The target is the ribosomal silencing factor RsfS from a Hydrogenedentes bacterium. Its site combines an N-terminal helix, a leucine-rich loop, the face of a β-sheet and a helical stretch rich in aromatic residues.

Target sequence: MNRRWKILRKKTSTVTSVKKTRRSPLTIARAIARIASEKKAKDIKAYNLEGLTLLADSFILCTVTSEPQQKAVFNAVYEGLKTKGIVPLSTEGTFQDNWMVMDYGSVVFHIFKQKARDYYDLDGMWGDAPKIELKLKEDKSKETGDKD

The binder is an 88-residue minibinder with two helices joined by a loop.

Starting sequence: SLLEELEKRRARIIKDLRVLYPFILKLAKKAKKAKKAKKKKYSPYYRMNDGPPPIPESILPWFVRNYKRLQELLEEVTELLEEVKEEQ

Predicted starting complex, target first:
């Protein structure tokens, strides 16, 4: 009885990557967001999905405006995490597409062009999830800039 | 208890499937429309901005794989839940 539960519990939690031999999903999500921000991706949001779904512990979304920017964001995240020993389980889409996915297991990074982001509305789909606080320099400077 | 933990896990899987199913249908419809739009782009009556934005062909399979994985887990959790109930 307990042996089958231990196996099932592992399966229902193994949408994430390997066992705790690495940084938490929050740490990975923040690293992705920081790298994307350095490449000028806009509207970077990270959703904490832990306890809400078995798909992932976090979704990170960003918006890019051009194919060169999409390539820069994708490559910078890939290489930046690779230097930390973190490689994706899969990647979906190409730089010509309106939507790319980098699946790191516990964390899934979505790179959108604006029209696709609005239309597929993952922000609305997971809107009840807590947001992960991102320490982004550009977001902080814009927060201190008041609107009229 | 083990029974309560299994019930929570089963409910979580069902919730995920209920959330994902309509979303996958939405993606499938858009992929079909995008494929039609590509075929019509040389038509004099075609307007490129009339349909939903194209999605990459690989995005739909990613969601389908995860949906199928959840279905398999639901079957396994349900079977174990039934066995636990019979022993109690």
């Amino acid at each position: 009885m307990n042996r089958r539960w231990k196996i099932l519990r592992k399966k229902t939690s193994t949408v994430t990557s390997v066992k705790k031999t690495r940084r938490s999903p929050l740490t990975i999500a923040r690293a992705i967001a920081r790298i994307a921000s350095e490449k000028k991706a806009k509207d970077i949001k990270a959703y904490n999905l832990e306890g809400l779904t078995l798909l992932a512990d976090s979704f990170i979304l960003c918006t890019v405006t051009s194919e060169p920017q999409q390539k820069a964001v994708f490559n910078a995240v890939y290489e930046g995490l690779k230097t930390k020993g973190i490689v994706p389980l899969s990647t979906e889409g190409t730089f010509q597409d309106n939507w790319m996915v980098m699946d790191y297991g516990s964390v899934v990074f979505h790179i959108f062009k604006q029209k696709a982001r609005d239309y597929y509305d993952l922000d609305g789909m997971w809107g009840d999830a807590p947001k992960i606080e991102l320490k982004l320099k550009e977001d902080k400077s814009k927060e201190t800039g008041d609107k009229d | 208890s083990l029974l309560e933990e299994l019930e929570k896990r089963r409910a979580r899987i069902i919730k995920d499937l209920r959330v994902l199913y309509p979303f996958i249908l939405k993606l499938a419809k858009k992929a079909k429309k995008a494929k039609k739009a590509k075929k019509k782009k040389y038509s004099p009556y075609y307007r490129m901005n009339d349909g939903p934005p194209p999605i990459p062909e690989s995005i739909l399979p990613w969601f389908v794989r995860n949906y199928k994985r959840l279905q398999e887990l639901l079957e396994e959790v349900t079977e174990l839940l039934e066995e636990v109930k019979e022993e109690q």

All structures here are computed, and changes in binding come from a model's assessment of each variant's interface, not from experiments.

## Design 1: V84I

Binder V84, late in helix 2, rests against target M1. With isoleucine there, predicted affinity is about the same, and the starting design is retained. I84 has no stable partner on the target, suggesting that this peripheral contact matters little.

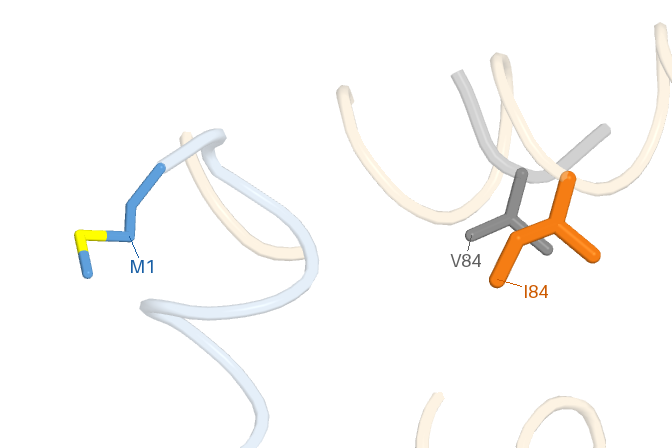
V84I beside target M1, with the old side chain in gray, the new one in orange and the target in blue. These views use one predicted model apiece and draw its polar contacts as dashes; the text counts only contacts that most of the models share.

## Design 2: V19I/E83D

V19 in binder helix 1 grazes target W126, while E83 in helix 2 forms a salt bridge with target R4. The pair leaves predicted affinity essentially unchanged and is not kept. I19 sits more fully against W126, and D83 preserves the bridge despite its shorter reach.

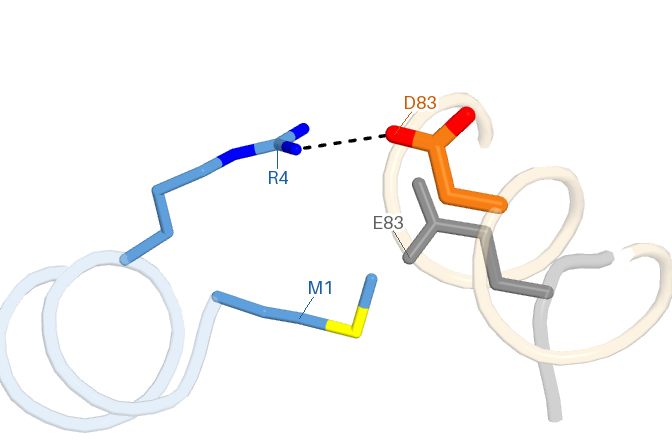
E83D with target M1 and R4.

## Design 3: E5F/I59L

Binder E5 in helix 1 lies against target W5, and I59 in helix 2 meets target E92, W99 and V101. Predicted affinity hardly moves, so neither swap is adopted. F5 only brushes target T12, and L59 retains just E92. The contacts do not explain why these losses cost so little.

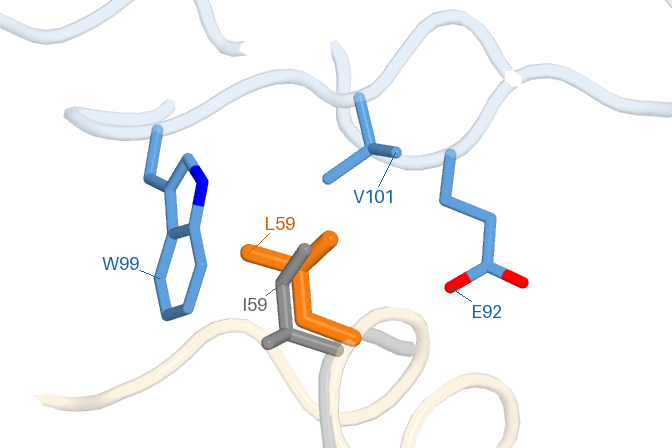
I59L with target E92, W99 and V101.

## Design 4: E79Q

E79 in binder helix 2 makes only glancing contact with target R4. Removing its charge has no clear effect on predicted affinity, and the starting design stands. Q79 has no lasting target contact, but there was probably little to lose.

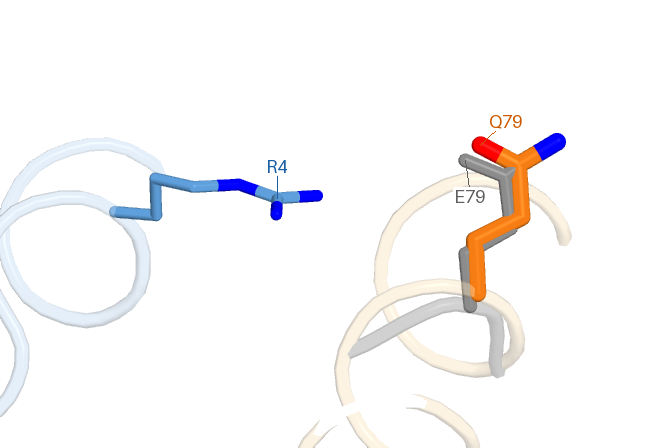
E79Q near target R4.

## Design 5: V19R/I59V

Binder V19 lies at the fringe of target W126, and binder I59 covers E92, W99 and V101 on the target's sheet. Predicted affinity is much higher, making this the best design so far. R19 lies against target M125 and W126, while V59 keeps the sheet contacts and adds target M100.

Arginine's long side chain may reach surface that valine cannot, and the smaller, still β-branched V59 may seat helix 2 more snugly. Neither swap is tested alone, so the credit belongs to the pair.

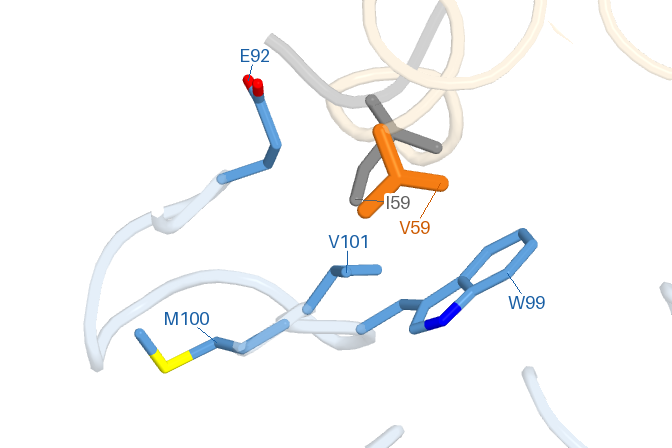
I59V with target E92, W99, M100 and V101.

## Design 6: E87D

Near the binder's C-terminus, E87 skims target M1. Predicted affinity stays level with design 5, which remains the base. D87 touches M1 just as lightly, so the length of this acid seems unimportant.

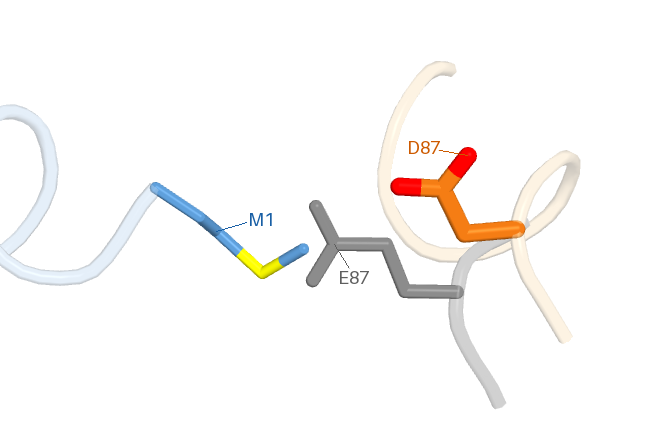
E87D near target M1.

## Design 7: R12M

R12 in binder helix 1 leans on G51 and L54 in the target's loop. Methionine gives higher predicted affinity, and this becomes the best design so far. M12 contacts the whole stretch from G51 to L54, and elsewhere binder R65 gains a hydrogen bond to target S90. A flexible, uncharged side chain probably suits this largely nonpolar loop better than arginine does.

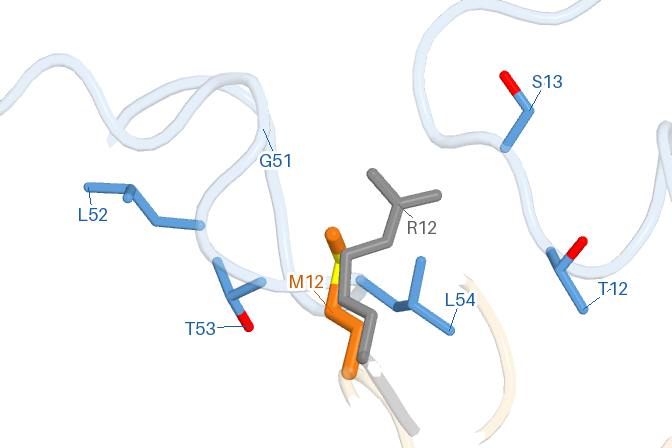
R12M with target T12, S13 and G51 through L54.

## Design 8: L20F

Binder L20, in helix 1, sits against target L55. With phenylalanine, predicted affinity is much lower, and leucine stays. F20 keeps L55 and also reaches target M125 and W126. However, binder M12 loses target L52, binder L27 loses target W99, and binder R65 loses its bond to target S90. The ring may be too bulky, gaining contacts of its own while disturbing the surrounding fit.

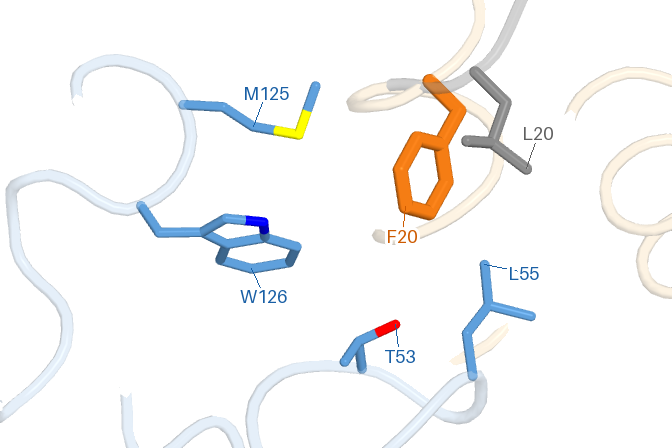
L20F with target T53, L55, M125 and W126.

## Design 9: L80R

L80 in binder helix 2 nestles among R4, W5 and L8 of the target's N-terminal helix. The swap makes little difference to predicted affinity and is set aside. R80 retains only a light touch on L8. Tolerance of a positive charge beside this basic helix suggests that the original packing contributes little.

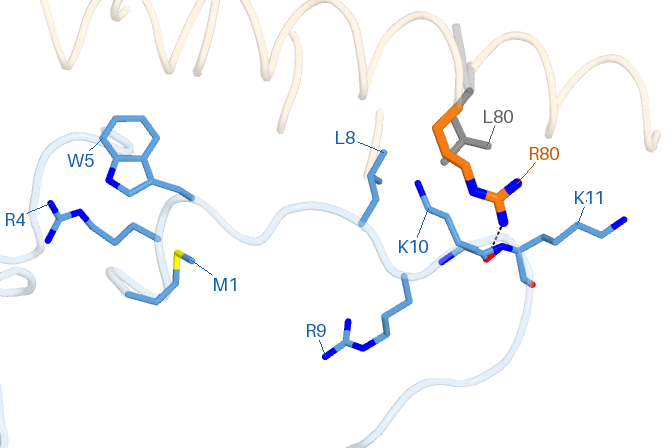
L80R with the target's N-terminal residues, including R4, W5 and L8.

## Design 10: M12L/L27F

In binder helix 1, M12 spans target G51 through L54, and L27 contacts target W99 and Y120. Predicted affinity is lower than for design 7, so both swaps are dropped. L12 reaches only L52 and L54, whereas F27 keeps both partners. Branched leucine may follow the loop less well than methionine, but crowding by F27 could also be responsible.

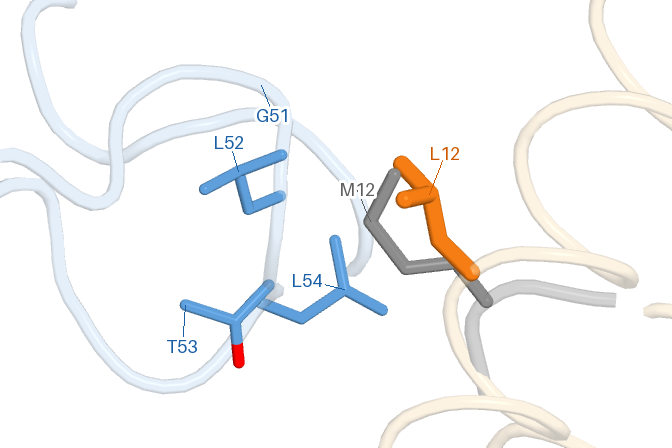
M12L with target G51, L52, T53 and L54.

## Design 11: R9Q/L80V

Binder R9, in helix 1, touches target W5 and hydrogen-bonds to the backbone of target R9 and T12, as well as the T12 side chain. Binder L80 meets target R4, W5 and L8. No real change in predicted affinity follows, and design 7 stands. Q9 rests against T12 without those hydrogen bonds, while V80 keeps leucine's partners. The bonds therefore appear dispensable in this combination.

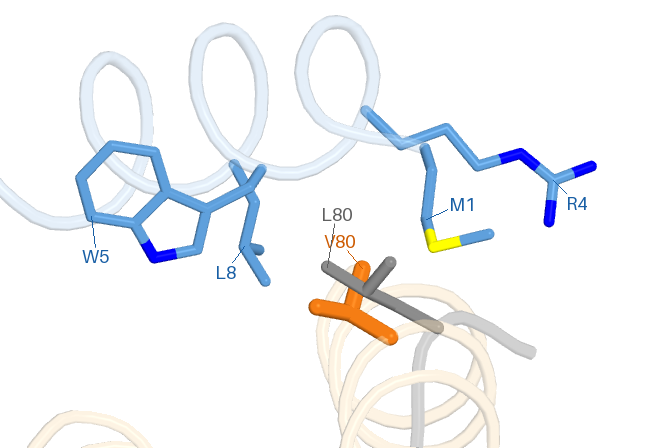
L80V with target M1, R4, W5 and L8.

## Design 12: L6Y/I13T

Both positions are in binder helix 1, where L6 contacts target W5 and I13 contacts target L54. Together the swaps give far lower predicted affinity and are discarded. Y6 finds no stable contact, T13 scarcely reaches L54, and the binder shifts on the target. A bulky ring at position 6, a smaller polar group facing L54, or both may unseat the helix.

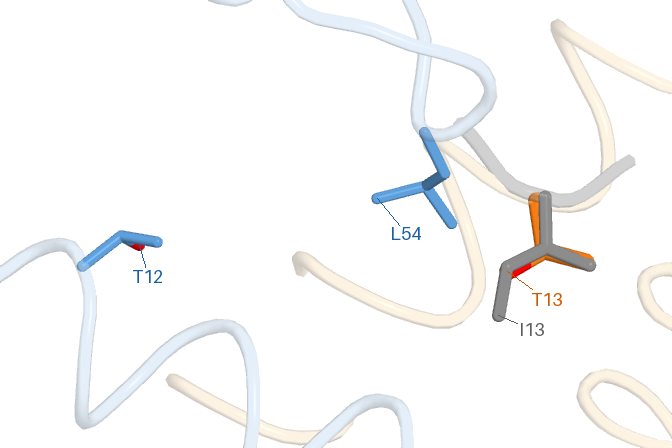
I13T with target T12 and L54.

## Design 13: S58Q

S58, in the binder loop just before helix 2, lightly touches target E92, G93 and D97. Predicted affinity comes out lower with glutamine, so serine is retained. Q58 has no consistent partner, binder V59 loses target M100, and binder R65 loses its bond to target S90. A small residue here may help position the start of helix 2 on the sheet.

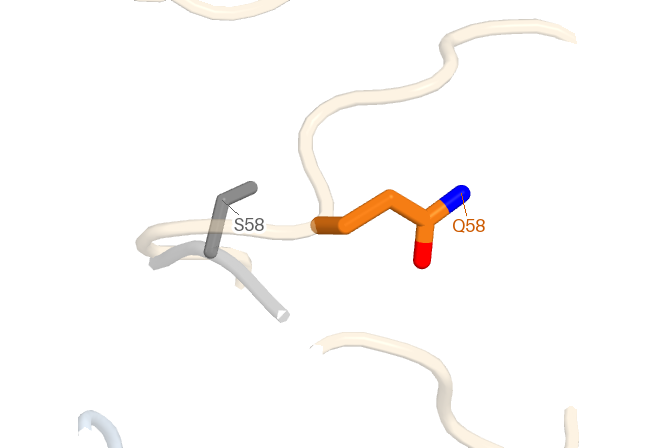
S58Q, with the old binder laid onto the new pose and no target residue close enough to draw.

## Design 14: L2K

At the start of binder helix 1, L2 rests on target W5. Lysine leaves predicted affinity about where it was and is not carried forward. K2 gives up W5 and sits near target R4, another positive charge. Solvent may screen that repulsion at the end of the helix.

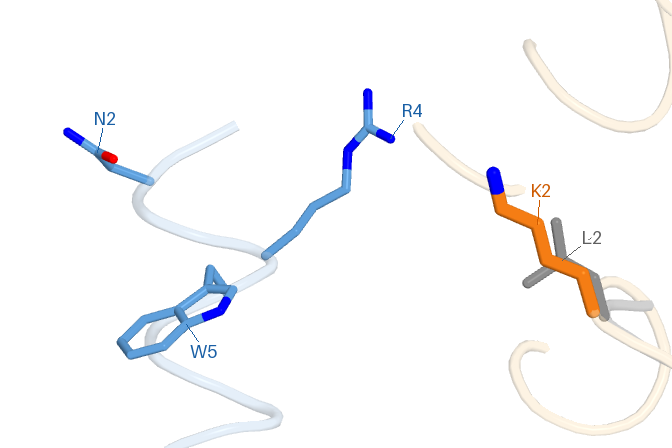
L2K with target N2, R4 and W5.

## Design 15: F23Y

F23 in binder helix 1 lies among target W99, Y120, L122 and M125. Adding a hydroxyl yields higher predicted affinity, and this replaces design 7 as the best design so far. Y23 gives up W99 but keeps the others and hydrogen-bonds to the backbone of target D121. Binder E57 also gains a hydrogen bond to target Y120. Tyrosine probably helps by adding a polar anchor while preserving most of the ring's packing.

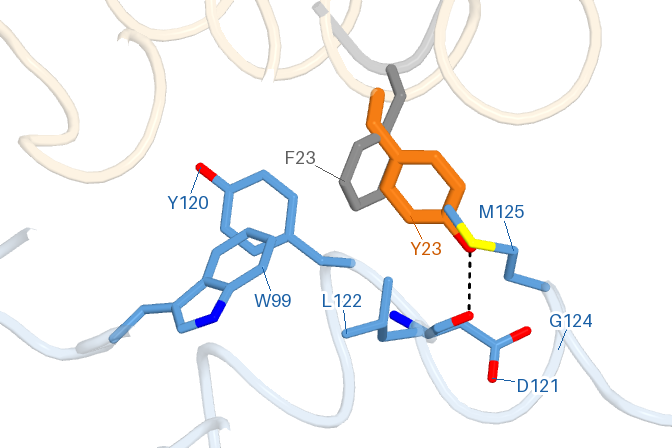
F23Y with target W99, Y120, D121, L122 and M125.

## Design 16: R9L

Binder R9 lies against target W5 and T12, hydrogen-bonding to the latter's backbone and side chain. Predicted affinity is far lower with leucine, and arginine stays. L9 touches target W5, T12 and L54, but its side chain cannot hydrogen-bond. Farther away, binder Y23 and E57 lose target Y120, and binder S58 loses a bond to target D97.

Since glutamine is tolerated in design 11 without arginine's bonds, their loss alone is an unlikely explanation. The position may prefer a long polar residue, or leucine may draw the helix into a poorer fit.

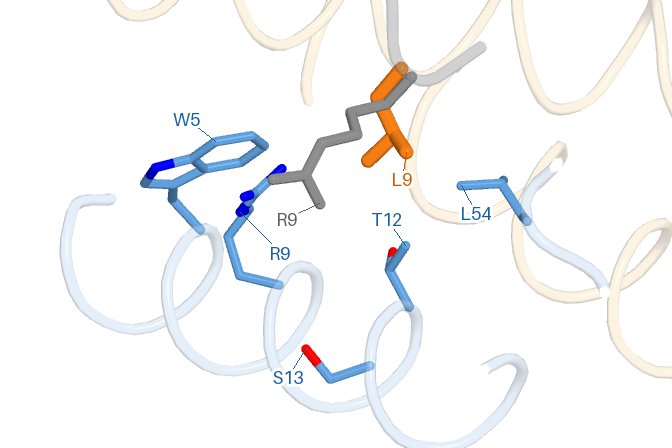
Binder R9L with target W5, R9, T12, S13 and L54.

## Design 17: D50N

D50, in the binder loop, has no persistent contact with the target. Predicted affinity is effectively unchanged, and the swap is not kept. N50 also stays clear of the target, which probably explains why the charge matters little.

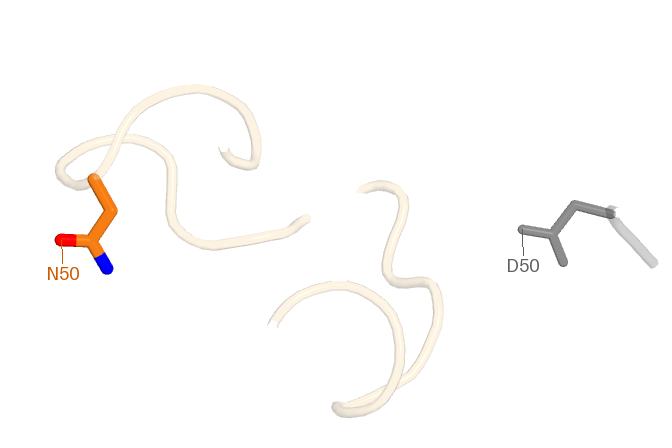
D50N, with the old binder superimposed on the new pose and no target residue near enough to show.

## The resulting binder

The best overall is design 15, carrying R12M/V19R/F23Y/I59V. Its predicted affinity is much higher than the starting design's, and its interface is modelled with confidence.

Final sequence: SLLEELEKRRAMIIKDLRRLYPYILKLAKKAKKAKKAKKKKYSPYYRMNDGPPPIPESVLPWFVRNYKRLQELLEEVTELLEEVKEEQ

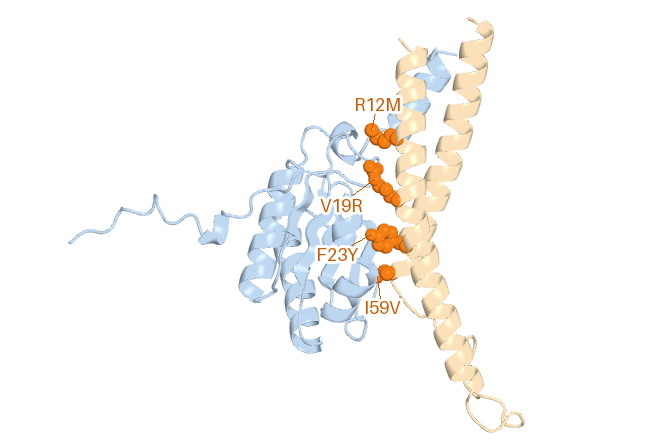
The final complex, with the target in pale blue, the binder in pale orange and the changed side chains as orange spheres.

## What this target wants

Along the target's G51–L55 loop, the predictions favor nonpolar binder side chains of moderate size: flexible M12, I13 and L20. Binder D16 adds hydrogen bonds there, though it is never varied. Toward target Y120–W126, they favor a hydrogen-bonding aromatic, binder Y23. Long R19 is favored together with compact V59, which sits on the sheet beside small S58. Binder W62 and R65 also engage the sheet, but their importance is untested.

The predictions argue against phenylalanine at binder position 20, glutamine at 58 and leucine at 9, where a long polar residue is safer. L6Y/I13T and M12L/L27F are disfavored as pairs. Swaps at binder positions 2, 5, 79, 80, 83, 84 and 87, around the target's N-terminus, make little difference. The modelled gains come instead from fitting the target's loop, sheet and aromatic stretch together without crowding them.